The only arginine in this binding site lies on a helix of the target, a bacterial C-methyltransferase domain-containing protein. Around it are small and greasy helix residues, an asparagine, and a loop with exposed backbone. The binder was an antibody Fv, a paired heavy and light variable domain. All structures and outcomes below were computed: each verdict is a predicted change in binding, and none was measured.

Target sequence: MTPKGVTEKSRLTYEYIQYSYNFYKNARQKLRDLYSDLERKGVKRIVFYGASDLAEIAYLSLQETNLELVAVVDDEKMGKKFMRFAVAGPAILGSVAHDVILITSINSTQIILRNIAAMGISPQDVVQIG

Starting binder sequence: VH: EVQLVESGGDLVKPGGSLKLSCAASRFTDEKDVMSWVRQTPDKRLEWVATINDDGKFIYYPDSVKGRFTISRDNAKNTLYLQMSSLRSEDTAMYYCARLEDYYIEYWGQGTSVTVSS VL: DVVMTQTPLSLPVSLGDQASISCRSSQSLLLFNGENALHWYLQKPGQSPKVLMYKASNRASGVSDRFSGSGSGTDFTLKISRVEAEDLGVYFCSQGYSSPQTFGAGTKLELK

Predicted starting complex, target first:
């Protein structure tokens, strides 16, 4: 590997890291705006649907608010750990008291929205980041 | 383009049972949400049941809960409605439906169910 | 359940007329994101219903721009700028806000 090849690999690595920081900063700002809006509307209890890296960002931003995370649900990760929560199957949405469901998945949003619709859950109870 | 064709509608006596089928030309993707909706003789429309793509999530309104069972066989691209304890007020044209964002994007052609002594 | 009230129940028209159909819900259908969970279907004679408008103002694929939808909250209107023969049939509104989804009683658009 030439010195030029090493320099190019280092630059590409730096660009990837910078892209990741920009994603994180943008997501944090969108979440702060969303949570502020939800608080103004009287929302108190939230469920995350999607145990993902985006959900981790959403969890950190949630700690800056008076909103409470009451459950984390995921179609595929039931039984896994998310922070201090055991990830549940989505069926608990019919029994767990909550005000809104926050979609915390980038790649599965449409599937999740369809599952929520099939459960008979109002689209008013569902919020997306963005 | 999704085409939906229902079958199995019949004349049945009160208390009887009937199973409806709906053949789809294809489920447009693995994530189709499907429903049954009925139109009574007075032309009013009523939601009957909803099922998600893999059958894990199902909704029934109180009017049919406990008497009707929605199911699907994705290998055959077929949706089912098992009806039991039929009553005269269940008389209707039954439509198979594909949902998008809480509205019916595609309706089937309908199959007629008559519940009469 | 959310009650959907359509007026008029029958709307006689001449071809070329403008037509207006009202739909009112017993509660607000306005979602947090600013959309309304109000949809319109047309059932032509001898046919099954077909989606016409979704989320109050969006035309379904293949629907003529002669159709427009408006309104928010509890009061909604469907307008046809110039009625054509293929527009005749029964128009239903429905709400997707609260389960079970419910429908209006329908408005029959028919020739005078």
């Amino acid at each position: 590997m030439t010195p030029k090849g090493v320099t190019e690999k280092s630059r590409l690595t730096y660009e990837y890291i910078q892209y990741s920081y920009n994603f994180y900063k943008n997501a944090r700002q969108k979440l702060r705006d969303l949570y502020s809006d939800l608080e103004r509307k009287g929302v108190k209890r939230i469920v995350f649907y999607g145990a993902s890296d985006l959900a981790e960002i959403a969890y950190l931003s949630l700690q800056e608010t008076n909103l409470e995370l009451v459950a984390v649900v995921d179609d595929e990760k039931m039984g896994k750990k998310f922070m201090r929560f055991a990830v549940a199957g989505p069926a608990i949405l019919g029994s767990v008291a909550h005000d809104v469901i926050l979609i915390t998945s980038i790649n599965s949003t449409q599937i999740i929205l369809r599952n929520i619709a099939a459960m008979g859950i109002s689209p008013q109870d569902v919020v997306q980041i963005g | 383009e999704v085409q939906l064709v229902e079958s199995g509608g019949d004349l049945v006596k009160p208390g009887g049972s009937l199973k409806l089928s709906c053949a789809a030309s294809r489920f447009t993707d693995e994530k189709d949400v499907m429903s049954w909706v009925r139109q009574t003789p007075d032309k009013r429309l009523e939601w009957v049941a909803t099922i998600n793509d893999d059958g894990k999530f199902i909704y029934y309104p109180d009017s049919v809960k406990g008497r009707f069972t929605i199911s699907r066989d994705n290998a055959k691209n077929t949706l089912y409605l098992q009806m039991s304890s039929l009553r005269s007020e269940d008389t209707a044209m039954y439509y198979c439906a594909r949902l998008e964002d809480y509205y019916i994007e595609y309706w089937g052609q309908g199959t007629s169910v008559t519940v009469s002594s | 359940d959310v009650v959907m009230t359509q007026t008029p129940l029958s709307l006689p028209v001449s071809l070329g007329d403008q037509a207006s159909i009202s739909c009112r819900s017993s509660q607000s259908l306005l979602l947090f994101n600013g959309e309304n969970a109000l949809h319109w279907y047309l059932q032509k004679p001898g046919q099954s219903p077909k989606v016409l408008m979704y989320k109050a103002s969006n035309r379904a694929s293949g629907v003529s721009d002669r159709f427009s939808g408006s309104g928010s909250g509890t009061d909604f209107t469907l307008k046809i700028s110039r009625v054509e023969a293929e527009d005749l049939g029964v128009y239903f509104c429905s709400q997707g806000y609260s389960s079970p989804q419910t429908f209006g009683a329908g408005t029959k658009l028919e020739l005078k």

Numbering is sequential along each chain. Binder residues carry the prefix H: or L:, and target residues carry none. The arginine is Arg114. In the starting model, H:Val33 packed against it, H:Asn52 hydrogen-bonded to neighboring Asn115, and H:Thr50 lay against Ala118. H:Phe57, H:Tyr59 and H:Tyr102 covered more of the helix and the loop after it, while the light chain met the stretch from Gly120 to Gln124 and reached Lys41. Each design below was made from the running best at that point.

## Design 1: L:Tyr97

Asparagine was put in place of L:Tyr97, in CDR-L3. The tyrosine packed on Gln124, and its backbone hydrogen-bonded to Ser122.

With this replacement made, binding was predicted to go down sharply, and the starting binder remained the running best. The model gave no reliable placement for the asparagine. It lacks the tyrosine's aromatic bulk, which probably contributed to the loss.

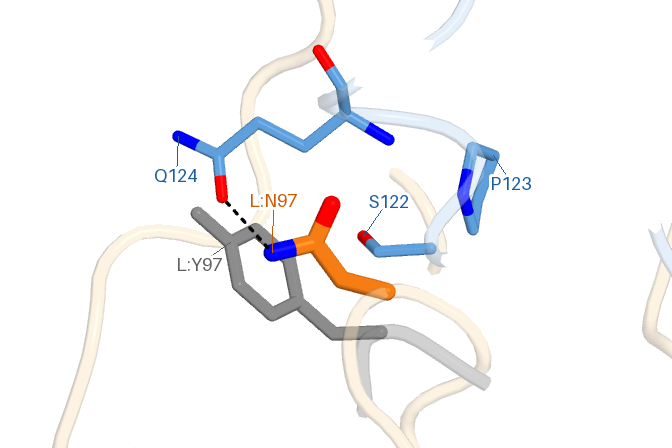
L:Asn97 (orange) over the original L:Tyr97 (gray), with target Ser122, Pro123 and Gln124 in blue. Throughout, dashed lines are the polar contacts of just the one model drawn; the discussion ignores those that don't recur across predictions.

## Design 2: L:Leu31 and L:Tyr97

Two phenylalanines were introduced together, in place of L:Leu31 in CDR-L1 and L:Tyr97 in CDR-L3. The leucine packed on Pro123 and Gln124; the tyrosine had the contacts described above.

Entry type: variant. Change: both phenylalanines. Verdict: predicted to be strongly destabilizing for binding, so neither was kept. Neither new side chain was placed with confidence. Both replacements were greasy and aromatic, and the earlier contacts do not explain so large a drop or show which one caused it.

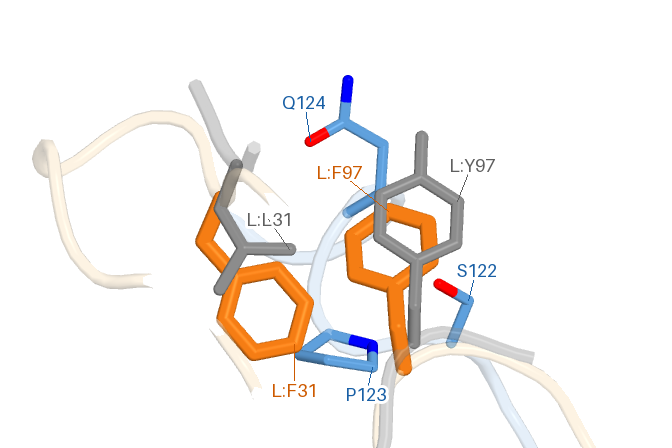
L:Phe97 and L:Phe31 laid onto the earlier pose, near target Ser122, Pro123 and Gln124.

## Design 3: H:Asn52

Threonine replaced H:Asn52, in CDR-H2, whose side chain hydrogen-bonded to Asn115.

On the matter of this single replacement, predicted binding suffered badly, and the running best was unchanged. No dependable position was found for the threonine. It is shorter and lacks asparagine's amide group, so the bond to Asn115 was probably not replaced.

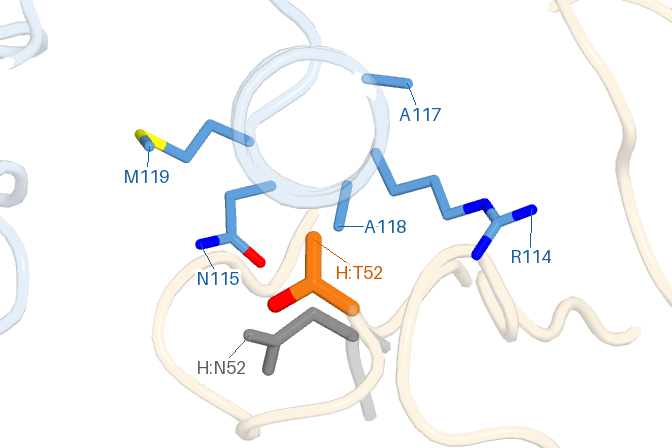
H:Thr52 laid onto the earlier pose, with target Arg114, Asn115, Ala117, Ala118 and Met119.

## Design 4: L:Phe32

Glutamate was tried in place of L:Phe32, in CDR-L1. The phenylalanine packed on Lys41 and Gln124, and its backbone hydrogen-bonded to Gln124.

Computed against the running best, the glutamate was strongly negative for binding and was dropped. The model did not settle on a position for it. Loss of the aromatic surface is a likely reason, one that a possible attraction to Lys41 evidently did not offset.

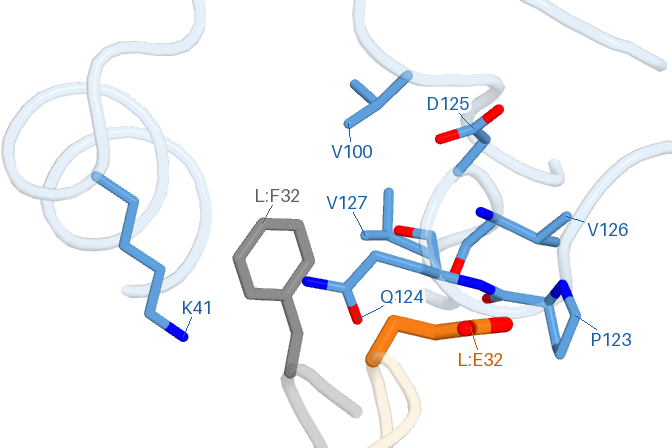
L:Glu32 laid onto the earlier pose, near target Lys41, Val100 and the stretch from Pro123 to Val127.

## Design 5: H:Asp53, H:Phe57 and L:Leu31

Three replacements were combined: glutamate for H:Asp53, isoleucine for H:Phe57 and valine for L:Leu31. The aspartate made only slight contact with Asn115. H:Phe57, also in CDR-H2, packed on Pro90, Asn115 and Met119, and L:Leu31 packed on Pro123 and Gln124.

With all three made, binding was predicted to go down by a wide margin, and none was carried forward. The new contacts could not be read reliably. Isoleucine is greasy but not aromatic, which may have weakened the CDR-H2 packing, though the three effects cannot be separated.

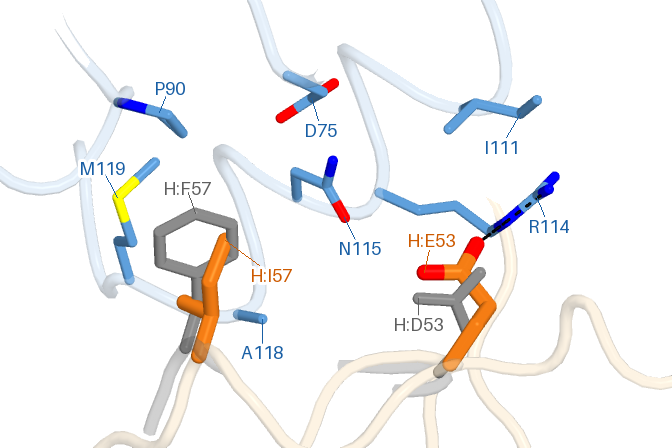
H:Ile57 and H:Glu53 near target Asp75, Pro90, Ile111, Arg114, Asn115, Ala118 and Met119.

## Design 6: H:Phe57, L:Leu30 and L:Phe32

Glutamine replaced H:Phe57, threonine replaced L:Leu30 and leucine replaced L:Phe32. Both phenylalanines had the packing already described, while L:Leu30 only grazed Gln124.

Entry type: variant. Change: all three. Verdict: predicted to be strongly destabilizing for binding, leaving the running best in place. None of the new side chains had a trustworthy position. Two aromatic rings were removed at once, a plausible cause, but the design does not isolate either.

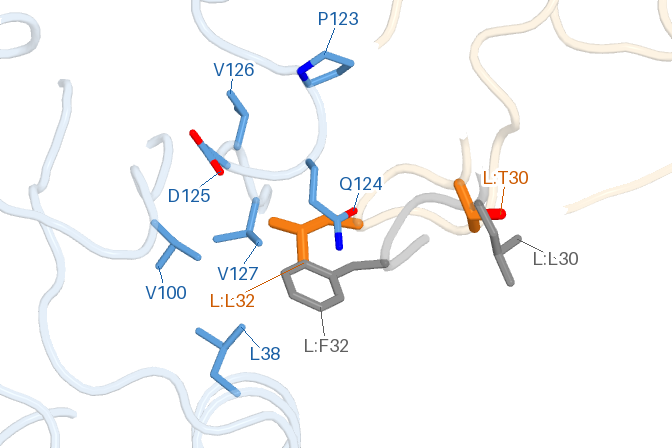
L:Leu32 and L:Thr30 laid onto the earlier pose, near target Leu38, Val100 and the stretch from Pro123 to Val127.

## Design 7: H:Glu100, H:Tyr102 and L:Leu31

In CDR-H3, aspartate replaced H:Glu100 and proline replaced H:Tyr102; phenylalanine replaced L:Leu31. H:Glu100 had no steady target contact. H:Tyr102 packed on Ala117, Ile121 and Pro123, and its side chain hydrogen-bonded to the backbone of Ile121.

On the matter of this trio, predicted binding suffered severely, and all three were discarded. The model offered no reliable new contacts. Proline has neither an aromatic ring nor a side-chain hydrogen-bonding group, so its arrival at position 102 may have contributed.

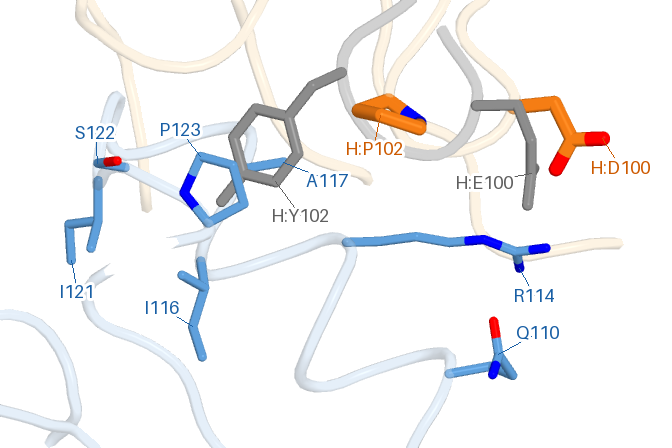
H:Pro102 and H:Asp100 laid onto the earlier pose, near target Gln110, Arg114, Ile116, Ala117, Ile121, Ser122 and Pro123.

## Design 8: H:Arg98

Glutamate replaced H:Arg98, in CDR-H3, reversing its charge. The arginine had no steady contact with the target.

Computed against the running best, the outcome was flat for binding, and the replacement was not adopted. The glutamate had no steady target contact either, which fits the absence of any clear predicted effect.

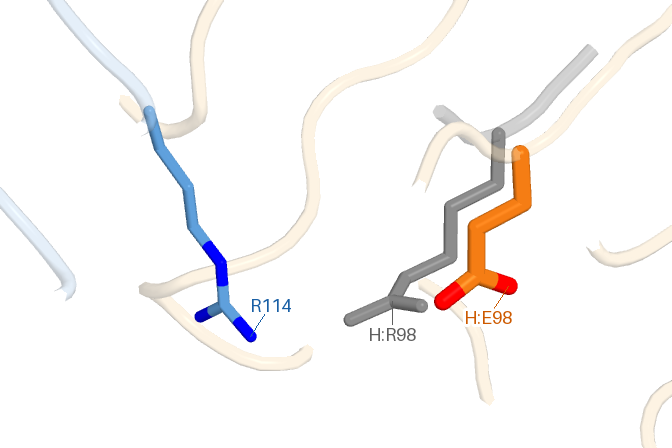
H:Glu98 in place of H:Arg98, shown with target Arg114.

## Design 9: H:Lys31, H:Asp53 and L:Ser99

Aspartate replaced H:Lys31 in CDR-H1, tyrosine replaced H:Asp53 in CDR-H2, and lysine replaced L:Ser99 in CDR-L3. H:Lys31 made slight contact with Arg114, and H:Asp53 with Asn115. L:Ser99 packed on Gly120, and its side chain hydrogen-bonded to that residue's backbone.

With these three made, binding was predicted to go down heavily, and the running best stood. No new contact could be assigned with confidence. Lysine is much larger than serine and charged, so it may have fitted poorly beside Gly120, but the other two changes could also have mattered.

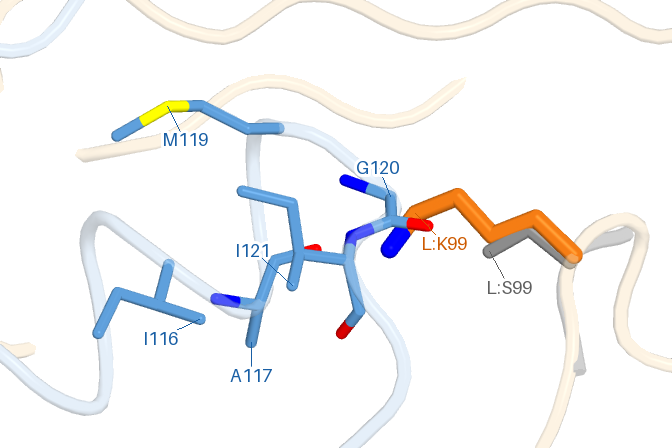
L:Lys99 laid onto the earlier pose, near target Ile116, Ala117, Met119, Gly120 and Ile121.

## Design 10: H:Asp53, H:Tyr102 and L:Tyr97

Leucine replaced H:Asp53, proline replaced H:Tyr102 and glutamate replaced L:Tyr97. The aspartate's contact was slight; both tyrosines packed on the target and took part in hydrogen bonds, H:Tyr102 through its side chain and L:Tyr97 through its backbone.

Entry type: variant. Change: all three. Verdict: predicted to be strongly destabilizing for binding, with nothing retained. The replacements had no dependable placement. Losing two aromatic side chains together probably hurt, though their shares remain unknown.

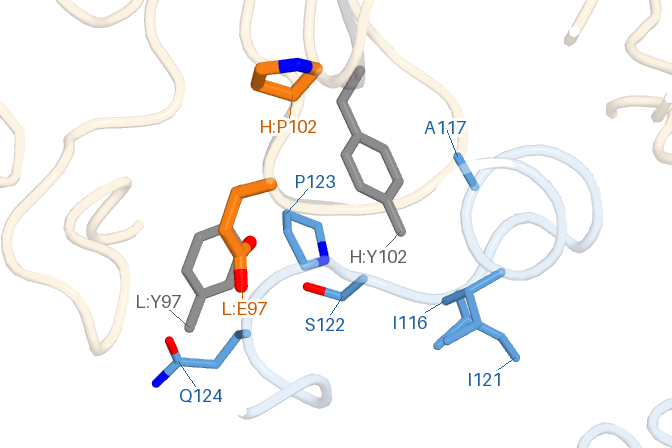
H:Pro102 and L:Glu97 laid onto the earlier pose, near target Ile116, Ala117 and the stretch from Ile121 to Gln124.

## Design 11: H:Asp29, H:Phe57 and L:Phe32

Glycine replaced H:Asp29 in CDR-H1, tyrosine replaced H:Phe57 and tryptophan replaced L:Phe32. H:Asp29 had no steady target contact; the two phenylalanines still packed as in the starting model.

On the matter of this combination, predicted binding improved, and all three replacements entered the running best. H:Tyr57 kept the packing on Pro90, Asn115 and Met119 and added a hydrogen bond to Asp75. L:Trp32 kept the earlier contacts and also packed on Leu38. Aromatic bulk with added polarity at H:57 may have helped, but the gain cannot be assigned to one change.

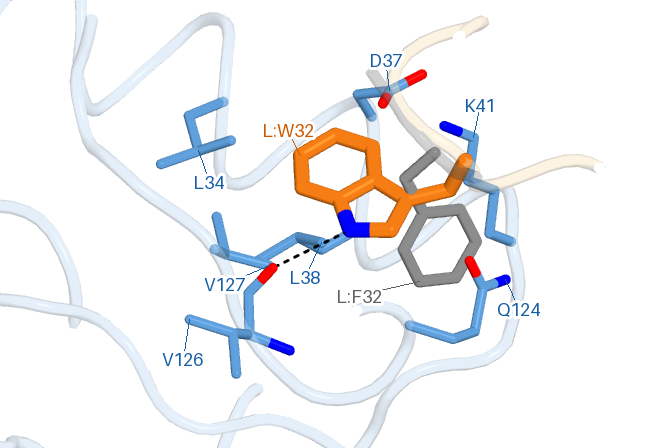
L:Trp32 in place of L:Phe32, near target Leu34, Asp37, Leu38, Lys41, Gln124, Val126 and Val127.

## Design 12: H:Tyr59

Serine replaced H:Tyr59, in CDR-H2. The tyrosine packed on Met119 and Gly120, and its backbone was hydrogen-bonded to the backbone of Ala118.

Computed against the running best, the serine was positive for binding, and it was carried forward. The backbone bond remained, and the serine side chain added a hydrogen bond to the backbone of Ala118. Elsewhere, L:Ser99 lost its hydrogen bond to Gly120. A small polar side chain probably suited this stretch of backbone better than the bulky ring did.

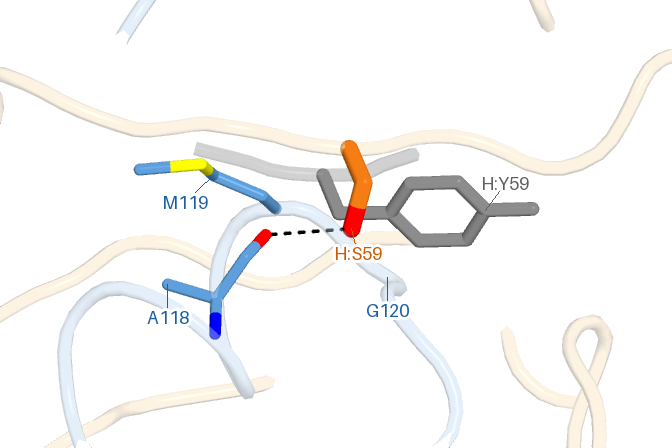
H:Ser59 in place of H:Tyr59, near target Ala118, Met119 and Gly120.

## Design 13: H:Tyr57, H:Ser59 and L:Leu31

Glutamine replaced H:Tyr57, asparagine replaced H:Ser59 and alanine replaced L:Leu31. The tyrosine and serine had the contacts just gained, and the leucine still packed on Pro123 and Gln124.

With this set made, binding was predicted to go down greatly, and the running best kept its tyrosine, serine and leucine. The new side chains could not be placed reliably. Less aromatic and greasy surface is a likely factor, but no single replacement can be blamed.

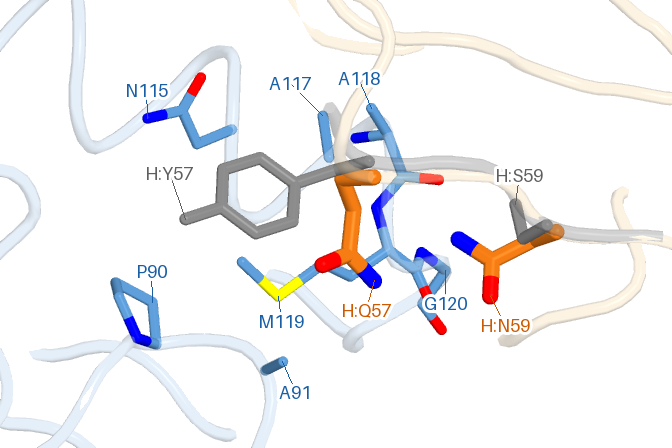
H:Gln57 and H:Asn59 laid onto the earlier pose, near target Pro90, Ala91, Asn115 and the stretch from Ala117 to Gly120.

## Design 14: H:Thr50

Phenylalanine replaced H:Thr50, in CDR-H2, which packed on Ala118.

Entry type: variant. Change: this one residue. Verdict: predicted to be strongly destabilizing for binding, so the threonine stayed. No reliable position emerged for the phenylalanine. It is far bulkier than threonine, and crowding against the helix is the probable reason.

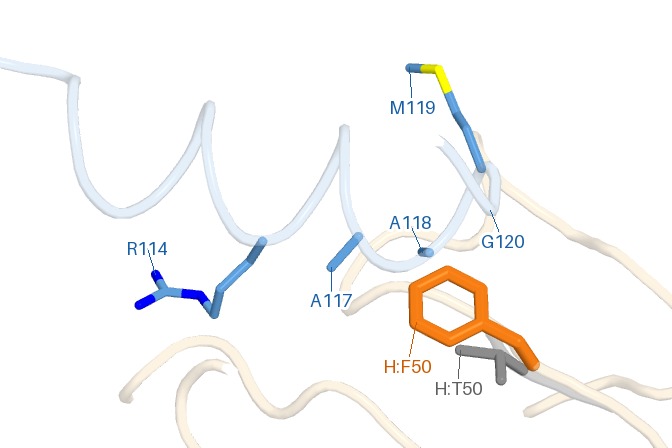
H:Phe50 laid onto the earlier pose, near target Arg114 and the stretch from Ala117 to Gly120.

## Design 15: H:Lys56, H:Tyr102 and L:Gly96

Glutamate replaced H:Lys56, while serine replaced both H:Tyr102 and L:Gly96. H:Lys56 lightly touched Asp75, and L:Gly96 lightly touched Pro123. H:Tyr102 packed on Ala117 and Pro123 and kept its side-chain hydrogen bond to the backbone of Ile121.

On the matter of these three, predicted binding suffered greatly, and none was kept. Their new contacts remained unresolved. Serine could not supply the tyrosine's aromatic packing, and glutamate brought negative charge near Asp75; either may have contributed.

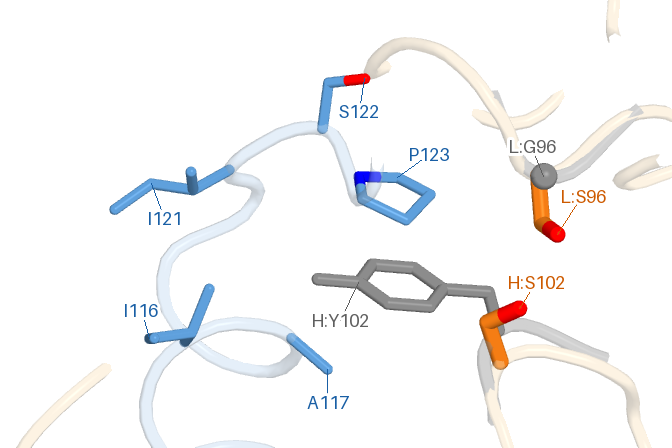
H:Ser102 and L:Ser96 laid onto the earlier pose, near target Ile116, Ala117, Ile121, Ser122 and Pro123.

## Design 16: H:Tyr102 and L:Trp32

Tryptophan replaced H:Tyr102, and phenylalanine replaced L:Trp32, restoring the starting residue there. H:Tyr102 had the contacts just described. L:Trp32 packed on Lys41, Gln124 and Val127, with both its backbone and side chain hydrogen-bonded to Gln124.

Computed against the running best, the pair was positive for binding, and both replacements were adopted. H:Trp102 packed on Leu113, Ile116, Ala117 and Pro123 and kept the bond to the Ile121 backbone. L:Phe32 packed on Lys41, Val43, Val100 and Gln124, with backbone hydrogen bonds to Lys41 and Gln124. The larger greasy surface at H:102 may have helped, though the pair was not separated.

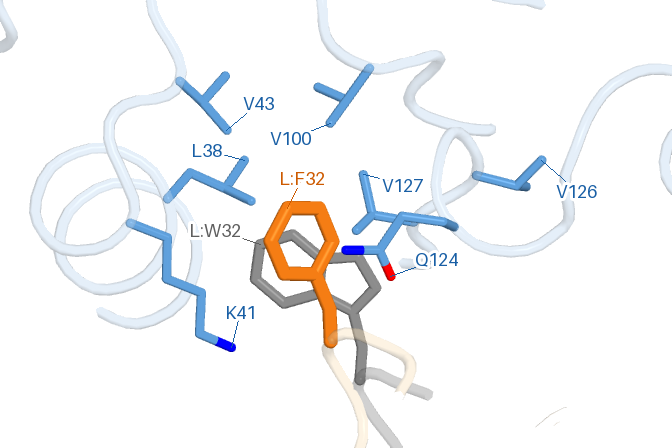
L:Phe32 in place of L:Trp32, near target Leu38, Lys41, Val43, Val100, Gln124, Val126 and Val127.

## The final design

Design 16 was the best overall, with predicted binding far better than that of the starting binder. It differed from the start by H:Gly29, H:Tyr57, H:Ser59 and H:Trp102.

Final binder sequence: VH: EVQLVESGGDLVKPGGSLKLSCAASRFTGEKDVMSWVRQTPDKRLEWVATINDDGKYISYPDSVKGRFTISRDNAKNTLYLQMSSLRSEDTAMYYCARLEDWYIEYWGQGTSVTVSS VL: DVVMTQTPLSLPVSLGDQASISCRSSQSLLLFNGENALHWYLQKPGQSPKVLMYKASNRASGVSDRFSGSGSGTDFTLKISRVEAEDLGVYFCSQGYSSPQTFGAGTKLELK

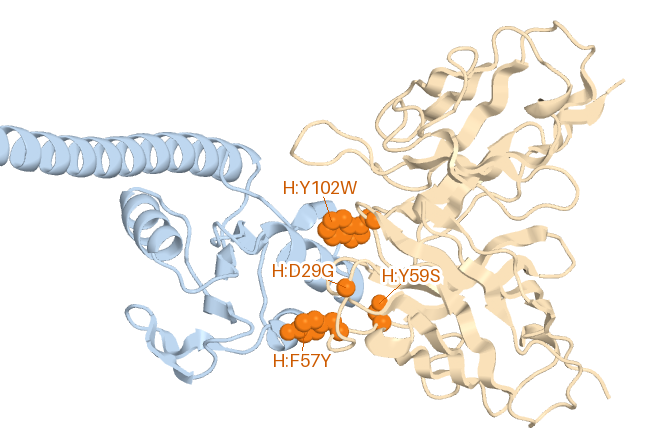
The whole final complex, with the target in pale blue, the binder in pale orange and the side chains that differ from the start as orange spheres.

## What this target favored

The predictions favored a polar and compact CDR-H2 around Asn115 and Ala118. Asparagine at H:52 and threonine at H:50 each had support from a single replacement that was predicted to be much worse. Serine at H:59 was favored over tyrosine, also in isolation. At H:57, the evidence pointed to an aromatic residue, with tyrosine adding a bond to Asp75, but every test there was part of a combination.

For the groove between the helix and the following loop, the predictions favored a large aromatic residue at H:102 that could also bond to the Ile121 backbone. Proline and serine appeared only in losing combinations, so that preference is likely rather than proven. L:32 favored an aromatic side chain: glutamate alone was predicted to be much worse, while phenylalanine and tryptophan both appeared in improved designs. Tyrosine at L:97 was worth keeping, since asparagine alone was strongly unfavorable.

Leucine at L:31 and serine at L:99 were sensible to retain, but their replacements were never tested alone. The same caution applied to H:Asp53, which formed a salt bridge with Arg114 in the final model. H:Arg98 appeared tolerant of change. The clearest things to avoid were bulk at H:50, loss of the asparagine at H:52, and a negative charge in place of the aromatic ring at L:32.